# Fitting a minibinder to a MOSC domain protein

The starting design was a helical minibinder of 94 residues, set against a MOSC domain-containing protein from Chloroflexota.

Target sequence: MPEGTVVLIYISPARGEPTVGVDQVHVIPGKGIQGDRYFSEQGKDGEGYRPDRQLTLIESEAIDAIRQEDSIPIFPADTRRNIITRGIRLNDLVGCDFFIGKIRVHGIRLCEPCNYLASRTHPQIITSMADRGGLRAEILSDGTISINDIITIAD

Starting binder: GEREEWYKKLDEQDKKARKYQRRFVKALRKFMKKNPDLDPDGKKFLNYKIKMPDGKELTIKEIIDIQMPEMDDADFTDEDFERKEKIVKVLEKL

Co-folded model of the target and the binder:
């Protein structure tokens, strides 16, 4: 069975601020990642159901390819995604349940290229990151995601 | 339920949004290829102005912000898609 690995984890405590690398995070269905800026925004009156702000992933292979093929000096923290993976094709997980360690998640849709980088420093990101910008996922179980957790497809 | 309704709406809007994203990416790639002298570190390119049919000018940075907003909201209105269509048509003709 194909398996992936969590290589790095980042949270975004505030809009426009650098992301913070961490060894593990606590995730809660309907709320997202504890300590991430979207966590405090979910469940607010009037917002309704918003699973698409809970969790983002990107392949380390995609980041490396963008840097090597297109000479854009991009590194994991710059992508503003939460989970950096290795060894699994995230694009194949759209519409699928999968596990990050013991945490069940559902792939919602692909992430757009990183607007923050494109509109400020690296407009080539628009074309370079197209279709390899990562995956937005809904968290389906409560628990912890840690570096080196194994990513597996759910039956 | 609320989850099922959200995913149904997502499928409809994502299909539209991805259509415009693919057109925008293609047009921008063509524009970059035709204009290799624009500053490769981004500032000259981002400040380059494109004239719209109504006579107003938008910078490439403004266009990126319209076509690919930082907050990816599933609730794009018909007016949002109309604005995207007008801009991408201009870019496709450059």
């Amino acid at each position: 069975m194909p398996e992936g690995t969590v290589v790095l984890i980042y949270i975004s405590p505030a809009r426009g601020e650098p992301t913070v690398g961490v060894d593990q995070v606590h995730v809660i269905p309907g709320k997202g990642i504890q300590g991430d800026r979207y966590f405090s925004e979910q469940g607010k009156d009037g917002e309704g159901y918003r699973p698409d702000r809970q969790l983002t992933l990107i392949e380390s292979e995609a980041i490396d390819a963008i840097r090597q093929e297109d000479s854009i000096p991009i590194f994991p923290a710059d992508t503003r995604r939460n989970i950096i993976t290795r060894g699994i094709r995230l694009n194949d997980l759209v519409g699928c349940d999968f596990f990050i360690g013991k945490i069940r998640v559902h792939g919602i849709r692909l992430c757009e290229p990183c607007n923050y980088l494109a509109s400020r420093t690296h407009p080539q990101i628009i074309t370079s990151m197209a279709d390899r910008g990562g995956l937005r996922a809904e968290i389906l179980s409560d628990g912890t995601i840690s570096i080196n957790d194994i990513i597996t497809i759910a039956d | 339920g609320e989850r099922e309704e959200w995913y149904k709406k997502l499928d409809e809007q994502d299909k539209k949004a991805r259509k415009y994203q693919r057109r925008f990416v293609k047009a921008l790639r063509k524009f970059m290829k035709k204009n290799p002298d624009l500053d490769p570190d981004g500032k000259k390119f981002l400040n380059y102005k494109i004239k719209m049919p109504d006579g107003k000018e938008l910078t490439i940075k403004e266009i990126i912000d319209i076509q690919m907003p930082e907050m990816d909201d599933a609730d794009f209105t018909d007016e949002d898609f109309e604005r995207k269509e007008k801009i991408v048509k201009v870019l496709e003709k450059l």

The binder's long first helix spanned the site. At one end, its E2, R3, W6 and Y7 gathered around the target's Y49, I108 and E138. Farther along, its V25, L28, R29 and M32 lay against the target helix carrying I126 and T127. Helix 2 touched target P123, helix 3 reached target N115, and the loop after it passed over target P113.

All structures and binding outcomes here came from computation, and none was measured. Each variant was built on the best design so far, called the template, and compared with it.

## The far end of helix 1

The first variant, R29L, was a predicted step back from the template. Leucine rested against target T127 as arginine had, but nearby binder V25 lost touch with target A130, and more distant contacts slipped too. The local packing alone did not explain the result, and R29 stayed.

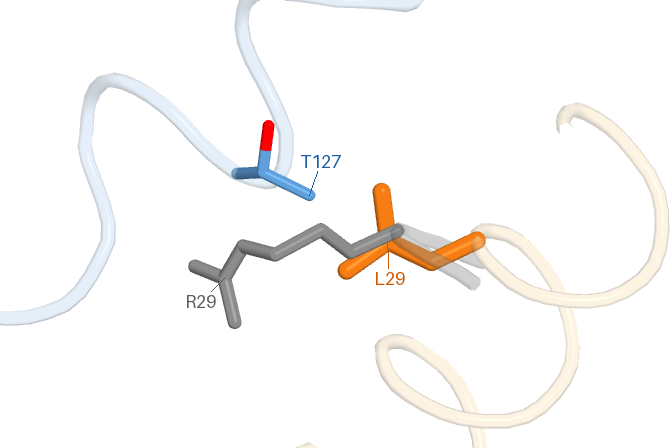
R29L beside target T127, with the old side chain in gray, the new one in orange and the target in blue. Dashes in these pictures mark polar contacts in a single prediction; the text follows the consensus of the predictions, so the two can differ.

## The loop after helix 3 and the start of helix 1

In terms of predicted binding, D72S made the binder superior to the template. The aspartate had only grazed target R50, whereas the serine's backbone formed a hydrogen bond to target R109. Binder K61 and I64 also gained contacts with target N115. Since the new bond came from the backbone, the small neutral side chain may have helped by letting the loop settle differently. D72S was carried forward.

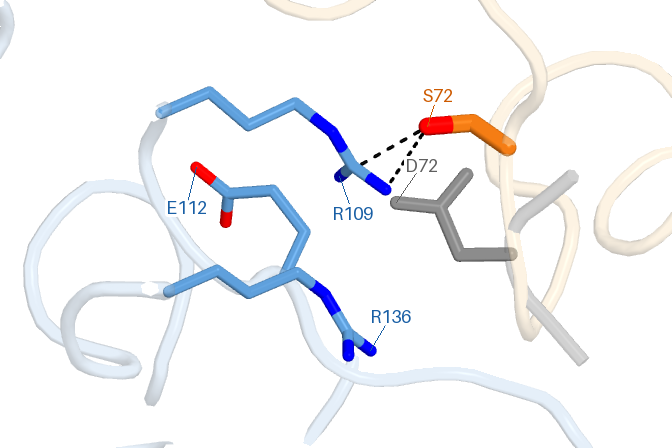
D72S with target R109, E112 and R136.

Our model estimated that R3Q greatly diminished binding. Arginine had lain against target Y49, hydrogen-bonded to it and formed a salt bridge with target E138. Glutamine kept the packing and offered E138 a neutral hydrogen bond, but lost the bond to Y49. Removing a positive charge beside an acidic residue was a plausible cause, and the change was dropped.

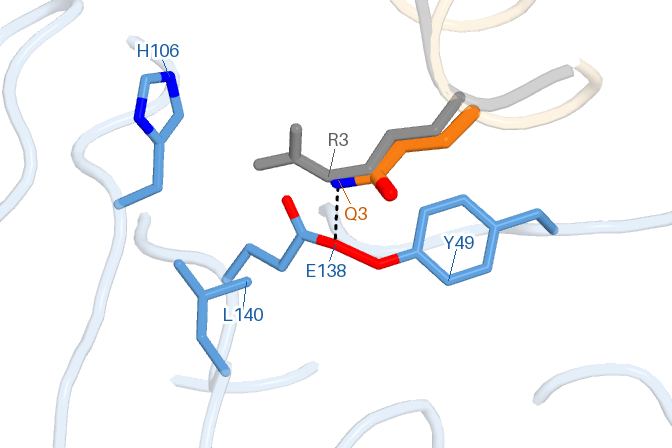
R3Q among target Y49, H106, E138 and L140.

Under D73P, the computed affinity moved upward. This loop position traded a salt bridge with target R50 for packing against target R109. Elsewhere, binder F24, P40 and L46 met target I126, Q124 and S119, respectively. Proline restricts the backbone, so it may have held the loop in a shape that suited the surface. D73P joined the template.

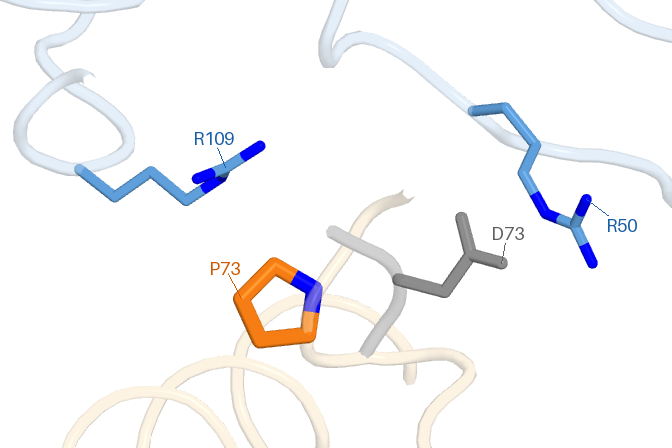
D73P with target R50 and R109.

W6H came out with essentially no predicted change from the template. Tryptophan had spread across target Y49, P51, D52 and I108. The smaller histidine covered only Y49 and P51, but hydrogen-bonded to the Y49 backbone, which perhaps offset the lost surface. The template kept W6.

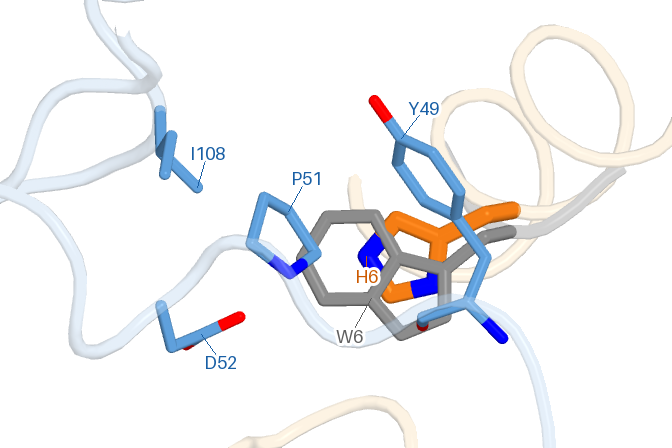
W6H against target Y49, P51, D52 and I108.

For binding the target, P40S together with P73D was predicted to leave the binder far inferior to the template. Serine gave up the contact that P40, in the loop after helix 1, had made with target Q124. Aspartate returned from target R109 to its salt bridge with R50, and binder S72 lost a hydrogen bond to target D52. Undoing the helpful P73 probably contributed, though the share due to P40S was unclear. Both prolines stayed.

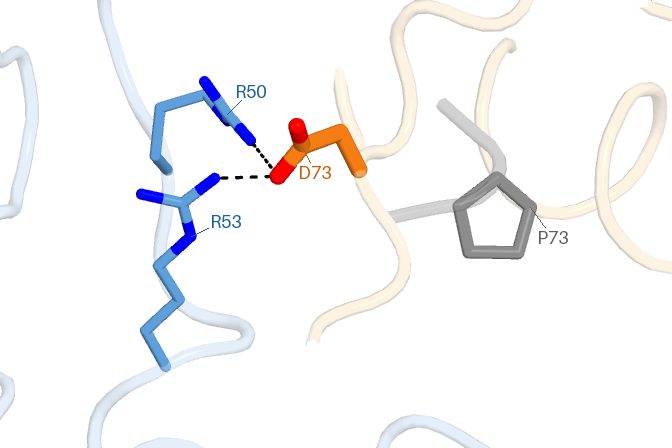
P73D near target R50 and R53, with the old binder laid onto the new pose.

## Helix 1 across the target's strands

The model estimated that E2D with Y7K weakened binding. Glutamate had touched target Y49 and hydrogen-bonded to its backbone, while the shorter aspartate hardly reached it. Tyrosine had covered target H106 and I108 and hydrogen-bonded to E138, while lysine made only a hydrogen bond to H106. Either loss of packing could have mattered, and neither change was kept.

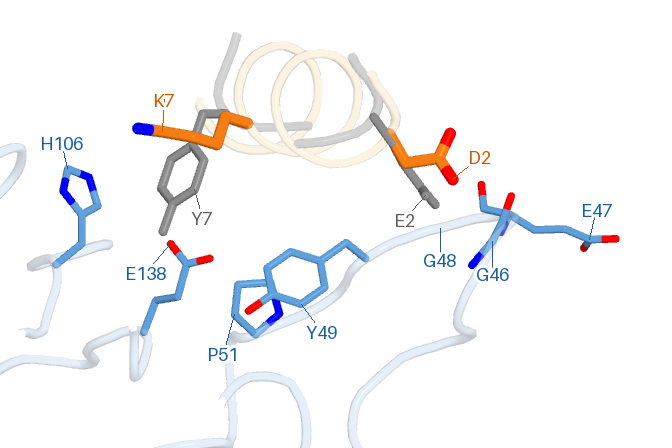
Y7K and E2D with target residues including G48, Y49, H106 and E138.

Under R3K and D65E, predicted affinity hardly moved. Lysine stayed against target Y49 without arginine's hydrogen bond or its salt bridge to target E138. On helix 3, glutamate lost the aspartate's hydrogen bond to target N115, while binder K61 gained one to the backbone of target S119. The contrast with R3Q suggested that positive charge at position 3 mattered more than a particular salt bridge, although D65E could have masked a cost. The template was unchanged.

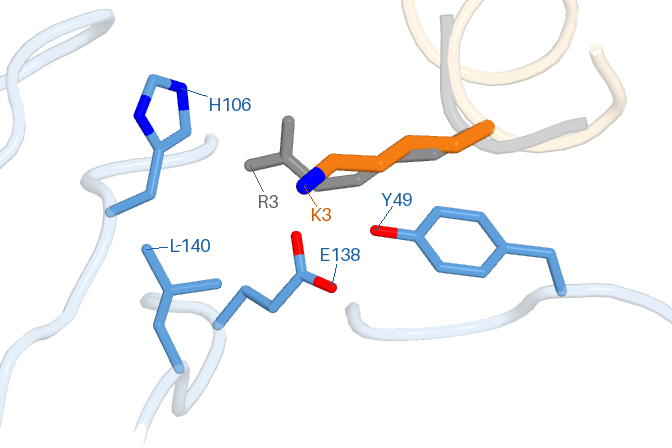
R3K among target Y49, H106, E138 and L140.

L10R registered as a computed regression from the template. Leucine had sat against target R109, whereas arginine leaned on target I108 and hydrogen-bonded to its backbone. Bringing a positive charge close to R109 may have cost more than the new bond returned, and L10 remained.

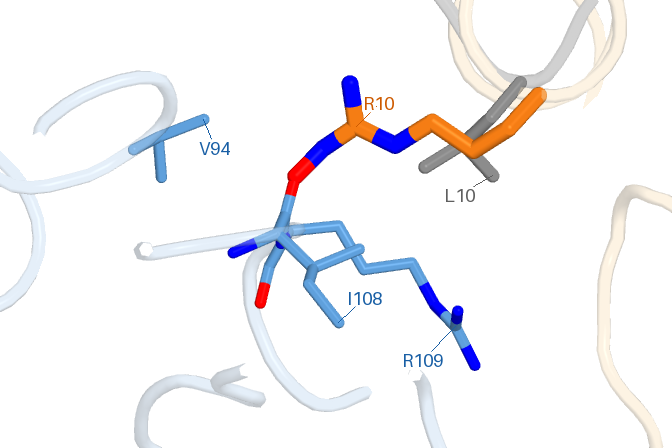
L10R beside target V94, I108 and R109.

In modelled binding, Y7R with Q21Y was inferior to the template. Arginine kept contact with target H106 and formed a salt bridge with E138, but no longer covered I108. Binder E2 and W6 also lost their packing against target Y49. Midway along the helix, the new tyrosine settled on target P113, which glutamine had only brushed. These gains apparently failed to offset the loosening at the start of the helix, and the pair was set aside.

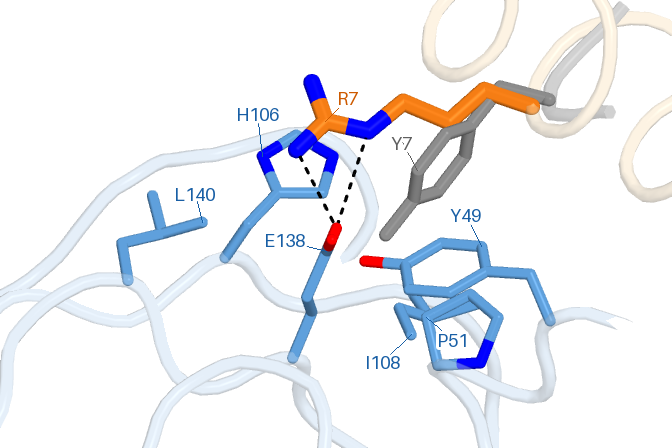
Y7R with target residues including Y49, H106, I108 and E138.

Our model estimated that Y7N with D75Y reduced binding. The short asparagine scarcely reached target H106 and E138, and binder W6 came away from target I108. In the loop after helix 3, tyrosine replaced a salt bridge to target R50 with packing on that residue and a hydrogen bond to the target's Y49 backbone. Neither change was kept. These setbacks together pointed to a role for the Y7 ring, though it was never changed alone.

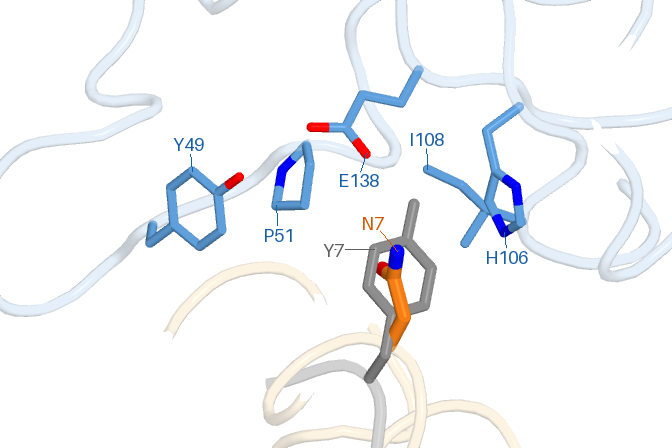
Y7N with target Y49, P51, H106, I108 and E138.

## Around the target's short helices

Under D39L and K61S, the expected affinity rose. Binder D39 had made no lasting contact, but leucine rested on target H122 and hydrogen-bonded to it through its own backbone. On helix 3, serine exchanged lysine's packing against target S119 for a hydrogen bond to N115. A nonpolar side chain can suit a histidine ring, and a hydroxyl can pair with an asparagine amide, so either change might have helped. Both entered the template.

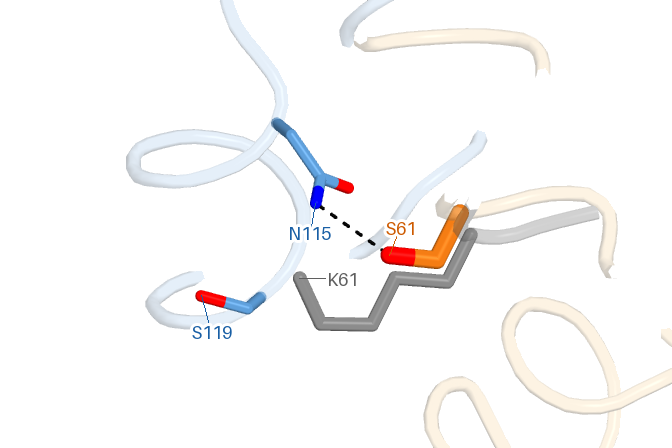
K61S with target N115 and S119.

M68F amounted to no appreciable change in predicted binding. Methionine had lain across target P113 and I126, and phenylalanine kept I126 while swapping P113 for E112. This loop position seemed to accept either large hydrophobic side chain, and M68 was retained.

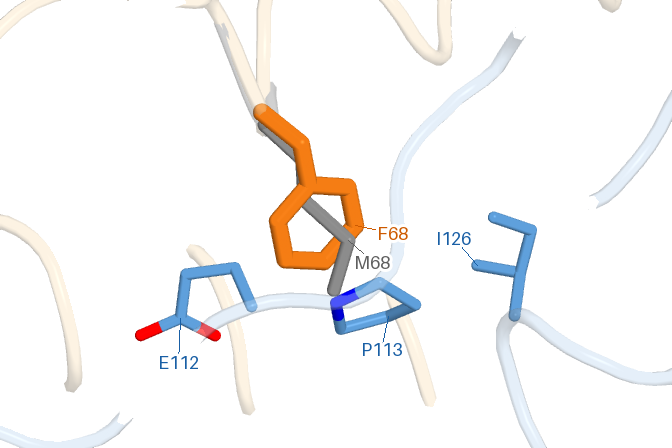
M68F against target E112, P113 and I126.

## The surface around target R109

As for binding the target, L10W with L28G was predicted to fall short of the template. Tryptophan packed against target I108 and R109, which leucine only skimmed in this template. Glycine, however, removed the side chain that had covered target I126 and T127, and it also tends to destabilize helices. That loss may have outweighed the added packing, but the bulky tryptophan could have carried its own cost. Both leucines stayed.

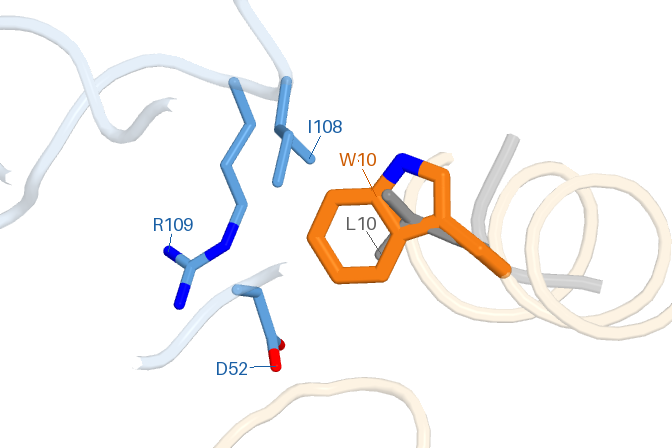
L10W beside target D52, I108 and R109.

The model estimated that P73E diminished binding. Glutamate formed a salt bridge with target R109 in place of proline's packing, while binder D75 lost its salt bridge to target R50. Both acidic residues tried at position 73 thus found an arginine partner yet trailed proline, which suggested that loop shape counted for more than charge pairing. The change was dropped.

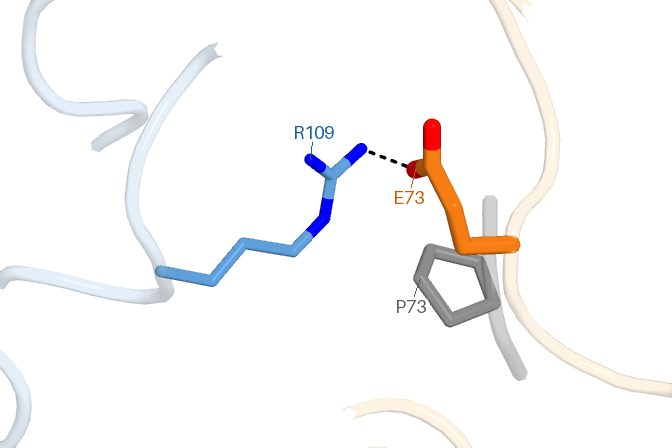
P73E with target R109.

## The whole interface

The best design carried D39L, K61S, D72S and D73P. It was predicted to bind far better than the start, and its interface was modelled with confidence.

Final binder: GEREEWYKKLDEQDKKARKYQRRFVKALRKFMKKNPDLLPDGKKFLNYKIKMPDGKELTISEIIDIQMPEMSPADFTDEDFERKEKIVKVLEKL

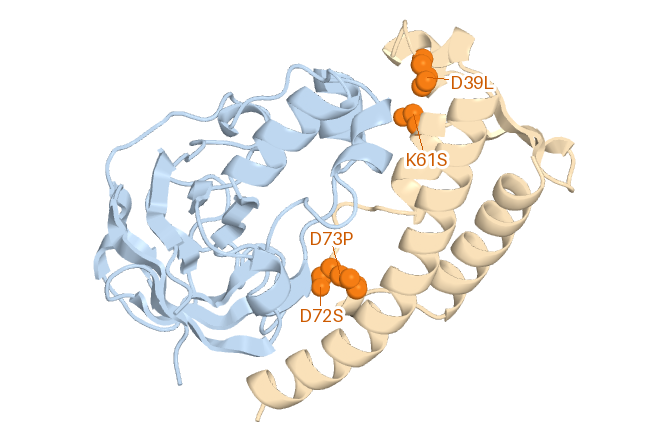
The final complex, with the target in pale blue, the binder in pale orange and the side chains that differ from the start as orange spheres.

The predictions favored a binder anchored at both ends of helix 1. Near target Y49 and E138, that meant a positive side chain at binder position 3 and probably tyrosine at 7, with either tryptophan or histidine at 6. Near target I126 and T127, it meant arginine over leucine at 29, probably leucine at 28, and a large hydrophobic residue from the loop at 68.

They also favored serine at 72 and proline at 73 beside target R109, along with the pairing of leucine at 39 and serine at 61, facing target H122 and N115. They argued against acids at 72 and 73, glutamine at 3 and arginine at 10. On this surface, a new salt bridge or hydrogen bond was no guarantee of better predicted binding when it displaced packing.